Mutations in a nanobody designed against a DUF4362 domain-containing protein from Bacillaceae

Target sequence: MIKIKKTSKLLGTVDMHGDIENIDRFKKFINNFDKGQKDSIRVIRYTTEGDPVLRDLEYDGEAIISTFDTRRDKYGKGSINTATCESIEEVETAERTDYLLDDCENIADHTILVIWK

Starting nanobody (both chains numbered sequentially): QVQLQESGGGLVQAGGSLRLSCAASERLRNRTKMGWFRQGPGKEREFAAAISWSGRSTYYADSVKGRFTISRDNDKNTVYLQMNSLKPDDTAVYYCAAGRWIYYPGGLIPLDYQYWGQGTQVTVSS

Co-folded model of the target and the binder:
């Protein structure tokens, strides 16, 4: 199977150390969650060493399934963590806005995305 | 206006048990956690326990973990705190609270709204 990835990279959000590509897709996902509408997204963030960590979020209209994949982080242990969460919450300060998973079972890392002002 | 009414406080011997109840005057919005804070003599108010809207996620301060159990009944708009193996150090005014919070280890961070009860005294005698 060659790169037939109809839902892949162009539907995701990429955080390059605070320089966020395709932020509109993330905002659309949040809006769909707020309206109770099903959606799914991949959020890619990079470590300081340049390794990608991936978070897939699937909202089925009732719960959020988060799959956090750090297997490409060469300086970490590398793992896949799957968690079920009730909500996504937004914490805003003068410097930034954090999007965090909340009320989760089996979660290793709550941070979805940080948007700096 | 959401109003919270605590009940079940009182005097109990060390090693004993109490069950606190807190009824909300109306149905709470989704994503609203309910919980209990307490303020002992000469101390600041501290987090004790909280429970998610669905009731599936529960959170406890280290000082009460294993001894206190929080639960909620959304049909009755009520949260409960079962307190077992009580110690004199558990003596405090216990406040019911409901709010839109996010849990971090060690506490709750308010995001939007929160409501507080008037408190109910729990006194644990030796």
């Amino acid at each position: 199977m060659i790169k037939i990835k109809k839902t892949s990279k162009l539907l995701g959000t990429v955080d390059m150390h605070g320089d966020i590509e395709n932020i509109d897709r993330f905002k659309k996902f949040i809006n769909n969650f707020d309206k109770g509408q099903k959606d799914s997204i991949r959020v890619i963030r990079y470590t300081t060493e340049g390794d990608p960590v991936l978070r897939d979020l699937e909202y089925d209209g009732e719960a959020i399934i988060s799959t956090f994949d750090t297997r490409r982080d060469k300086y970490g242990k590398g793992s896949i963590n799957t968690a079920t969460c009730e909500s996504i919450e937004e914490v805003e300060t003068a410097e930034r806005t954090d999007y965090l998973l909340d009320d989760c079972e089996n979660i290793a890392d709550h941070t979805i995305l940080v948007i700096w002002k | 206006q959401v109003q919270l009414q605590e009940s079940g406080g009182g005097l109990v011997q060390a090693g004993g048990s109490l069950r606190l109840s807190c009824a909300a005057s109306e149905r709470l919005r989704n994503r609203t956690k309910m919980g209990w804070f307490r303020q002992g003599p000469g101390k600041e108010r501290e987090f004790a326990a909280a429970i998610s809207w669905s009731g599936r996620s529960t959170y406890y301060a280290d000082s009460v973990k294993g001894r206190f159990t929080i639960s909620r009944d959304n049909d009755k708009n009520t949260v409960y705190l079962q307190m077992n193996s009580l110690k004199p150090d558990d003596t405090a005014v216990y406040y019911c609270a409901a709010g839109r919070w996010i849990y971090y280890p060690g506490g709750l961070i308010p995001l939007d709204y929160q409501y507080w009860g008037q408190g109910t005294q729990v006194t644990v005698s030796s």

All structures and binding outcomes described here were computed, not measured.

Round 1 combined Arg31Tyr, Ser52His and Leu111Lys, for which predicted binding was lower than for the starting design, the initial template. Arg31 (CDR1) had formed a salt bridge with target Asp34, Ser52 (CDR2) had hydrogen-bonded to target Glu86, and Leu111 (CDR3) had rested against target Glu89 and Val91. The variant could not be placed reliably, and no single mutation could be blamed.

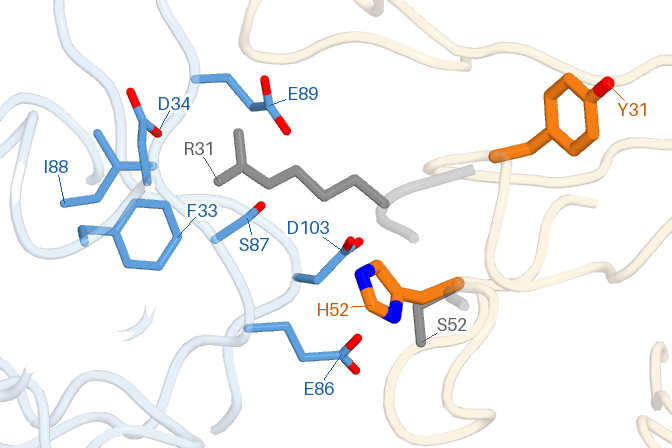
Ser52His and Arg31Tyr overlaid on the earlier pose near target Phe33, Asp34 and Glu86, with old side chains gray, new ones orange and target residues blue. Dashes in these pictures mark polar contacts in a single prediction; the description keeps to bonds found in a majority of the models.

Round 2 concerned Ser57Phe in CDR2. It was predicted to help binding. Serine had touched only target Asp103, whereas phenylalanine lay across Glu86, Asp103, Cys104 and Glu105, suggesting that the ring covered surface beyond serine's reach. Binder Arg56 also switched its salt bridge from target Glu105 to Glu86. This variant became the template.

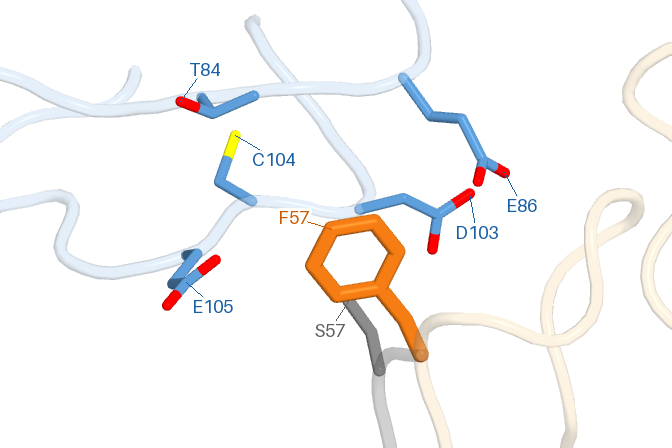
Ser57Phe with target Glu86, Asp103, Cys104 and Glu105.

In round 3, Arg31Ser, Trp53Tyr and Phe57Ser were evaluated, and the resulting nanobody was predicted to bind far more loosely than the template. No dependable pose emerged. The mutations removed the charge that paired with target Asp34 and the newly added ring, while Trp53 (CDR2) had only grazed target Glu86. Since the starting design had docked with Ser57, that reversion alone seemed an insufficient explanation.

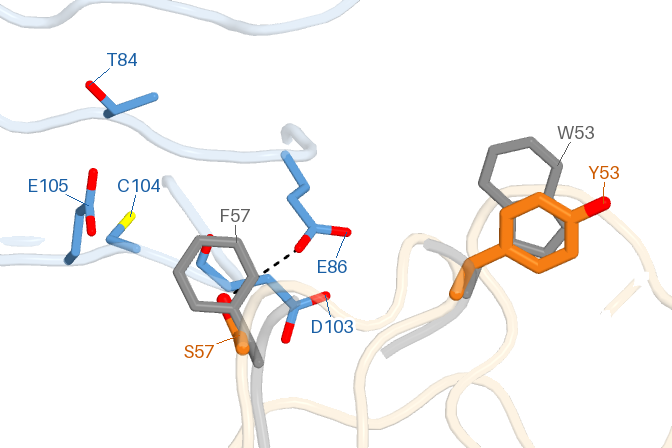
Phe57Ser and Trp53Tyr with target Glu86, Asp103, Cys104 and Glu105.

In round 4, the Arg56Ser variant's predicted affinity was far below the template's. Arginine had formed a salt bridge with target Glu86, and without it the model found no convincing placement. A short, neutral serine presumably lacked the reach and charge suited to this acidic patch.

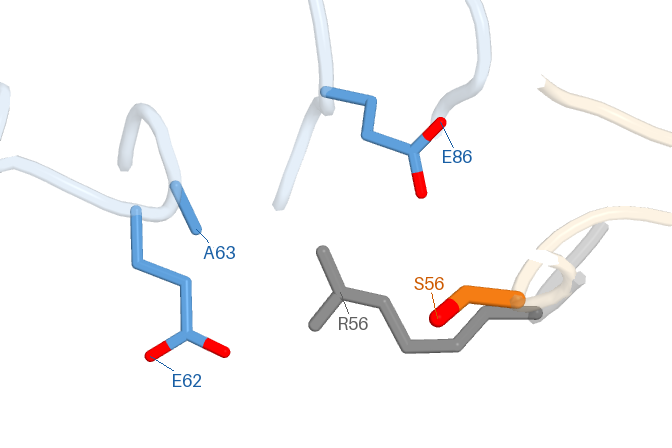
Arg56Ser overlaid on the earlier pose, with target Glu62, Ala63 and Glu86.

For Arg56Glu, Phe57Ile and Ile102Asn in round 5, predicted binding was much lower, and the pose was uncertain. The mutations reversed a charge facing target Glu86, removed the ring, and made polar a CDR3 side chain that had leaned on target Leu100 and Asp102. Given round 4, losing Arg56 might have sufficed.

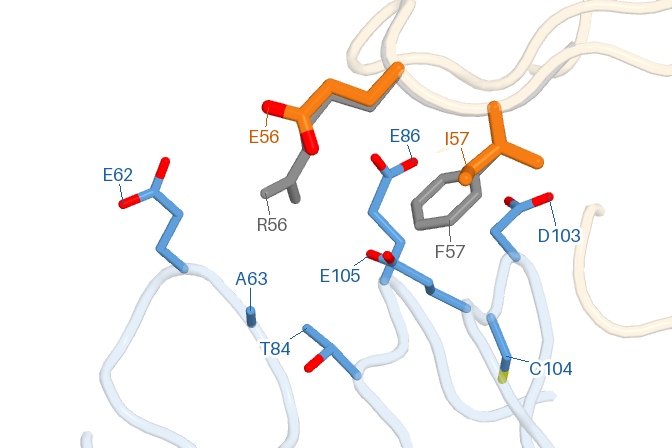
Phe57Ile and Arg56Glu overlaid on the earlier pose, with target Glu86, Asp103 and Glu105.

Round 6 turned to Phe57Asp. It was predicted to hurt binding severely. The ring's packing was given up, and no reliable arrangement replaced it. A carboxylate among target Glu86, Asp103 and Glu105 would probably have been repelled.

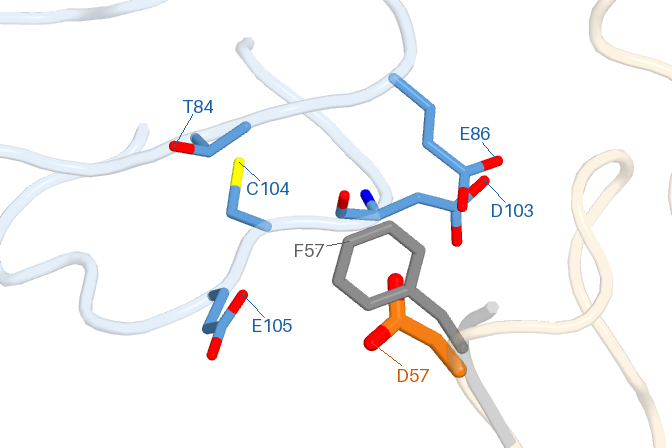
Phe57Asp with target Glu86, Asp103, Cys104 and Glu105.

Round 7 evaluated Arg31His, Phe57Glu and Leu111Asn, giving a much looser predicted binder with no settled pose. Glutamate brought negative charge to the same acidic patch, mostly neutral histidine was a poor substitute for arginine opposite target Asp34, and asparagine replaced a hydrophobic neighbor of target Val91. Their effects could not be separated.

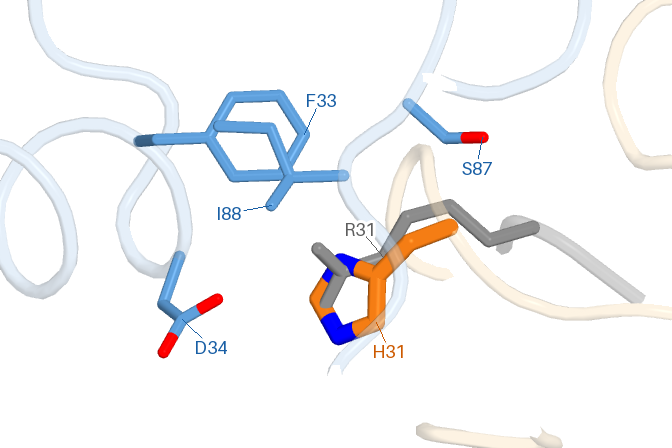
Arg31His with target Phe33, Asp34, Ser87 and Ile88.

In round 8, the Lys33His variant's computed affinity appeared far lower than the template's. Lys33 in CDR1 had formed salt bridges with target Asp102 and Asp103. The variant had no trustworthy pose, plausibly because the shorter, largely uncharged histidine could not offset these adjacent acids.

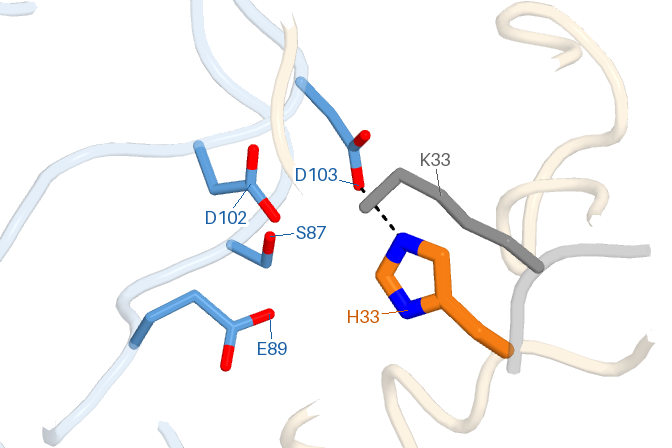
Lys33His with target Glu89, Asp102 and Asp103.

For Arg100Asp in round 9, predicted binding was sharply lower. Arg100 in CDR3 had paired with Glu89 on a target strand. Aspartate likely turned that attraction into repulsion, although the variant's position was too uncertain to show this.

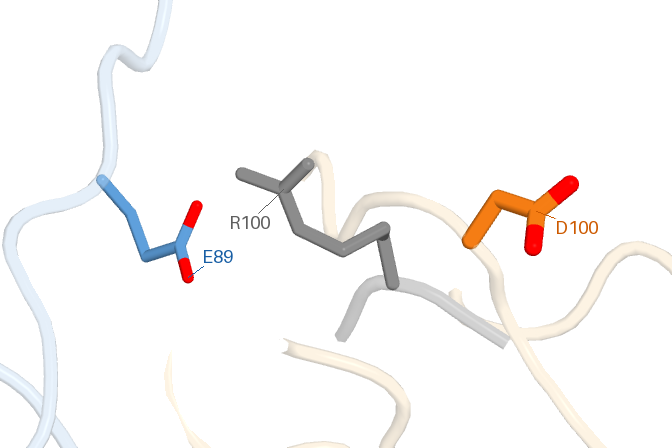
Arg100Asp overlaid on the earlier pose, with target Glu89.

Round 10 concerned Phe57Arg. It was predicted to weaken binding. Arginine still touched target Asp103 and Cys104 and hydrogen-bonded to the Cys104 backbone, but lost the ring's contacts with Glu86 and Glu105. The pose shifted, bringing binder Ile102 against target Val91. No salt bridge formed at position 57, suggesting that broad coverage mattered more here than positive charge.

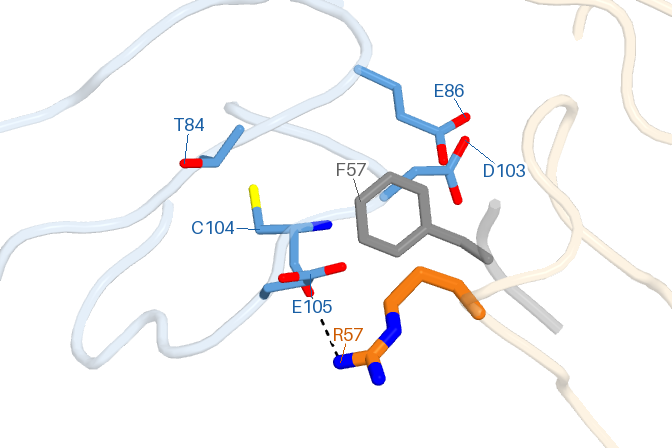
Phe57Arg with target Glu86, Asp103, Cys104 and Glu105.

Ser54Asp in CDR2 was evaluated in round 11, and the result was a far looser predicted binder. Serine had hydrogen-bonded to target Glu86. Aspartate would have offered that carboxylate a like charge instead of a hydrogen-bond donor, which may explain why no credible pose remained.

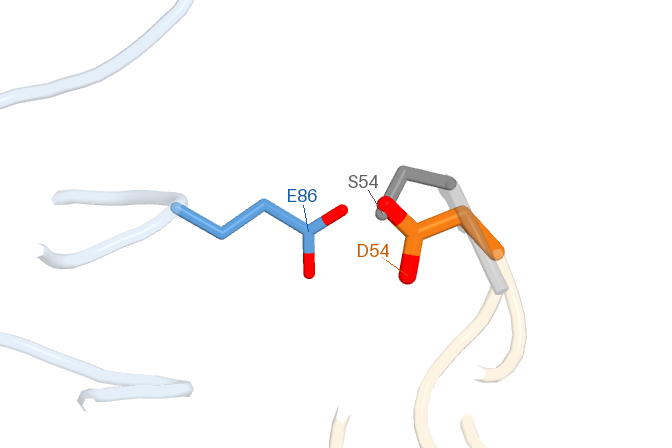
Ser54Asp with target Glu86.

In round 12, the variant carrying Ser52Asn, Phe57Trp and Ile102Pro had far lower predicted affinity than the template and could not be positioned reliably. Ser52 had fitted against target Glu86 and Asp103. Larger residues at binder positions 52 and 57 might have crowded this region, or proline might have distorted CDR3, so tryptophan's own suitability stayed unknown.

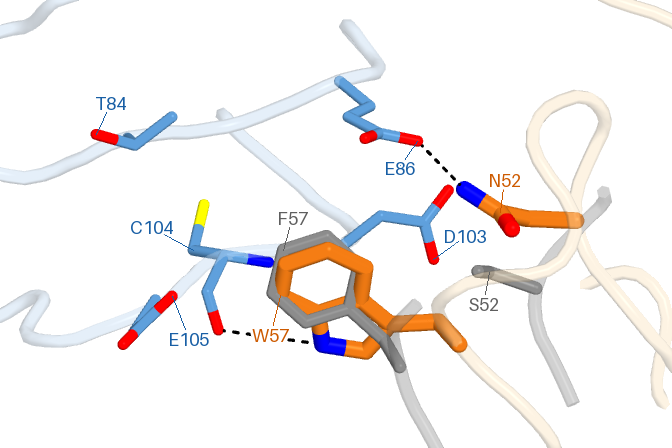
Phe57Trp and Ser52Asn with target Glu86, Asp103, Cys104 and Glu105.

For Tyr59Lys in the binder's CDR2, round 13, predicted binding was much lower. Tyrosine had hydrogen-bonded to target Asp103. Although lysine's charge might have suited that partner, no well-defined complex emerged, hinting that the rigid ring's shape or hydroxyl placement mattered.

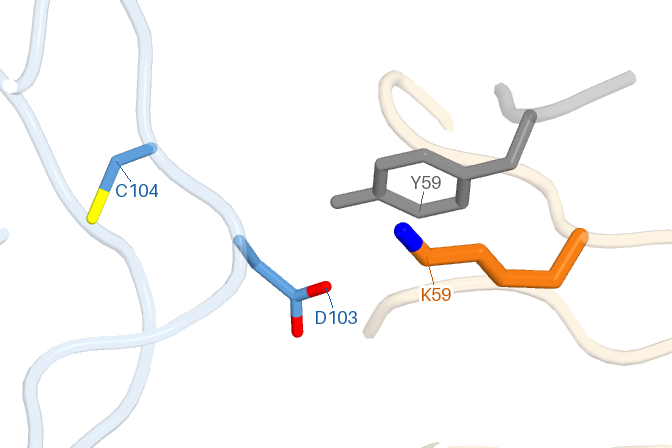
Binder Tyr59Lys with target Asp103 and Cys104.

Round 14 brought together Ser54Leu, Tyr104Ser and Leu111Val. They were predicted to help binding greatly. Leu54 packed against target Glu62 and Glu86, and its backbone hydrogen-bonded to Glu86. Binder position 104 (CDR3) had no persistent contact before or after, while Val111 kept target Glu89 but lost Val91, and binder Ile102 left target Leu100. Elsewhere, binder Asn30 gained a hydrogen bond to the target Phe33 backbone, Arg31 a salt bridge with target Glu90, and the Trp53 backbone a hydrogen bond to target Glu86. Leucine's packing was a plausible contributor, but no mutation was isolated. All were carried into the new template.

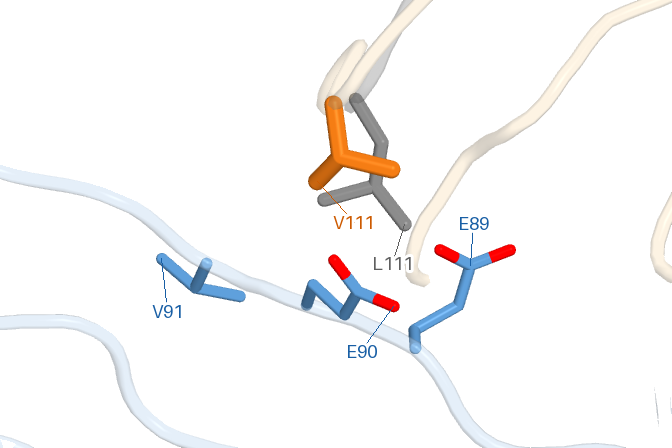
Leu111Val with target Glu89, Glu90 and Val91.

Round 15 evaluated Trp53Arg, which produced a tighter predicted binder than the template. Arginine kept the backbone hydrogen bond to target Glu86, packed against target Phe33, and donated hydrogen bonds to the backbones of Glu62 and Glu86. Its long, donor-rich side chain apparently reached carbonyls that tryptophan had not. Binder Arg29 and Asn30 also gained contacts with target Asp34. Losses included binder Lys33's salt bridge with target Asp103 and Val111's contact with target Glu89. This variant became the template.

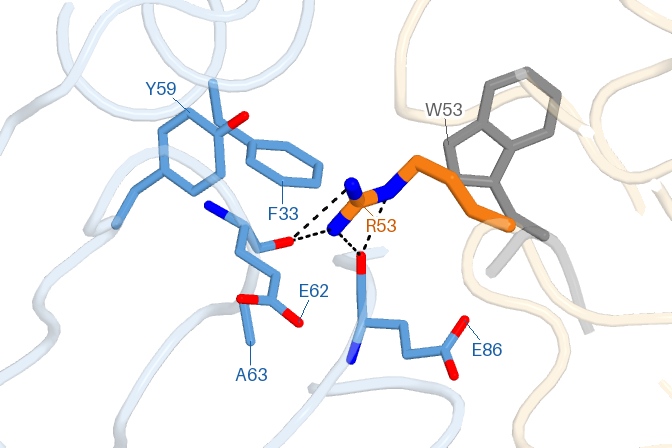
Trp53Arg with target Phe33, Tyr59, Glu62 and Glu86.

In round 16, the Arg31Lys, Lys33His and Trp101Thr variant's predicted affinity was far below the template's. Arg31 had packed against target Phe33 and formed salt bridges with Asp34 and Glu90, whereas lysine held no lasting contact despite its charge. His33 traded the salt bridge with target Asp102 for a hydrogen bond to Asp103. In CDR3, Trp101 had only brushed target Glu89, and threonine hydrogen-bonded to Asp102. Binder Asn30 lost its hold on target Asp34. The CDR1 losses probably outweighed the gains, and Lys33His alone had already fared poorly.

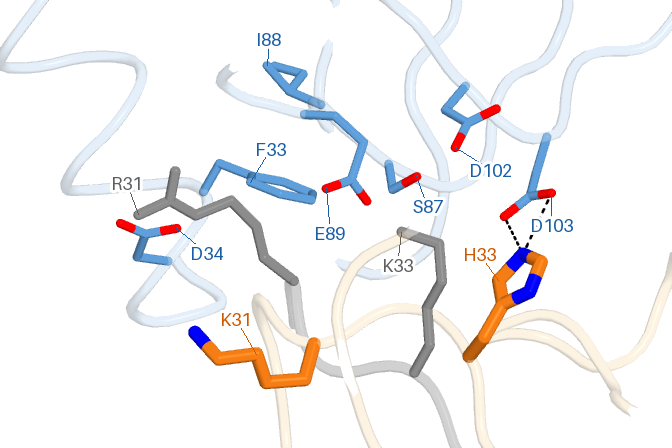
Arg31Lys and Lys33His with target Phe33, Asp34, Asp102 and Asp103.

For Asn30Val in CDR1, round 17, predicted binding was lower. Asparagine had hydrogen-bonded to target Tyr59 and the Phe33 backbone, and through its own backbone to Asp34. Valine retained only the packing against Phe33 and Asp34, and binder Arg29 and Arg31 also lost contacts with Asp34. The amide seemed to help seat the loop against this target helix.

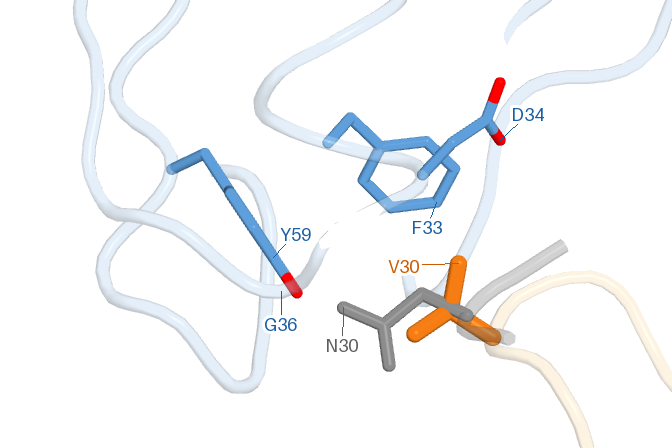
Asn30Val with target Phe33, Asp34 and Tyr59.

Round 18 concerned Leu54Asp. It was predicted to hurt binding substantially. Aspartate kept the backbone hydrogen bond to target Glu86, but lost the packing against Glu62 and set a negative charge close to Glu86. Binder Arg29 and Asn30 lost contacts with target Asp34 too. As in round 11, charge repulsion was the likely cause.

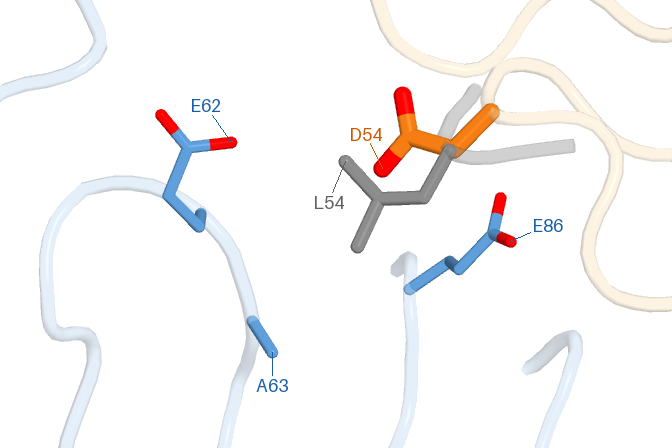
Leu54Asp with target Glu62, Ala63 and Glu86.

The best design overall was the round 15 template, carrying Trp53Arg, Ser54Leu, Ser57Phe, Tyr104Ser and Leu111Val. Its interface was modelled with confidence, and it was predicted to bind far better than the starting nanobody.

Final sequence: QVQLQESGGGLVQAGGSLRLSCAASERLRNRTKMGWFRQGPGKEREFAAAISRLGRFTYYADSVKGRFTISRDNDKNTVYLQMNSLKPDDTAVYYCAAGRWIYSPGGLIPVDYQYWGQGTQVTVSS

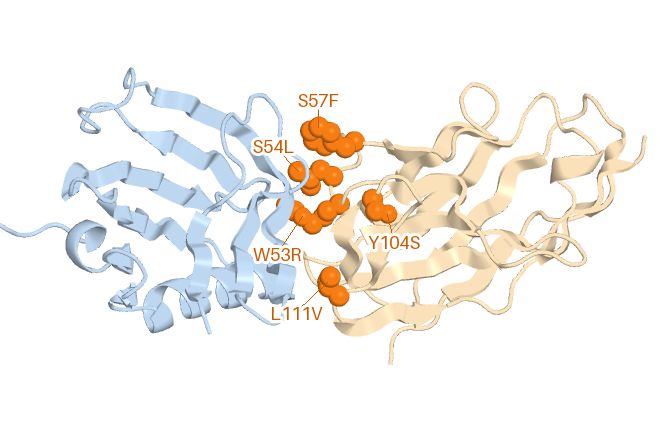
The final complex, with the target pale blue, the binder pale orange and side chains differing from the start as orange spheres.

Overall, the predictions favored a binder that met this acidic surface with well-placed positive charges, hydrogen-bond donors and some uncharged packing. In CDR1, they favored an amide at position 30 against the target helix, arginine at 31 for target Asp34 and Glu90, and lysine at 33 for target Asp102. In CDR2, which gathered around target Glu86 and Asp103, they favored arginine at 53 and 56, phenylalanine at 57 and tyrosine at 59. Serine at 52 and leucine at 54 also suited this region, although the evidence came partly from combined mutations. In CDR3, they favored arginine at 100 opposite target Glu89.

The predictions argued against acidic residues at binder positions 54, 57 and 100, and against removing the charge at 33 or 56. Positive charge was no general remedy, since arginine at 57 and lysine at 59 were both predicted to bind less well than the aromatic residues they replaced.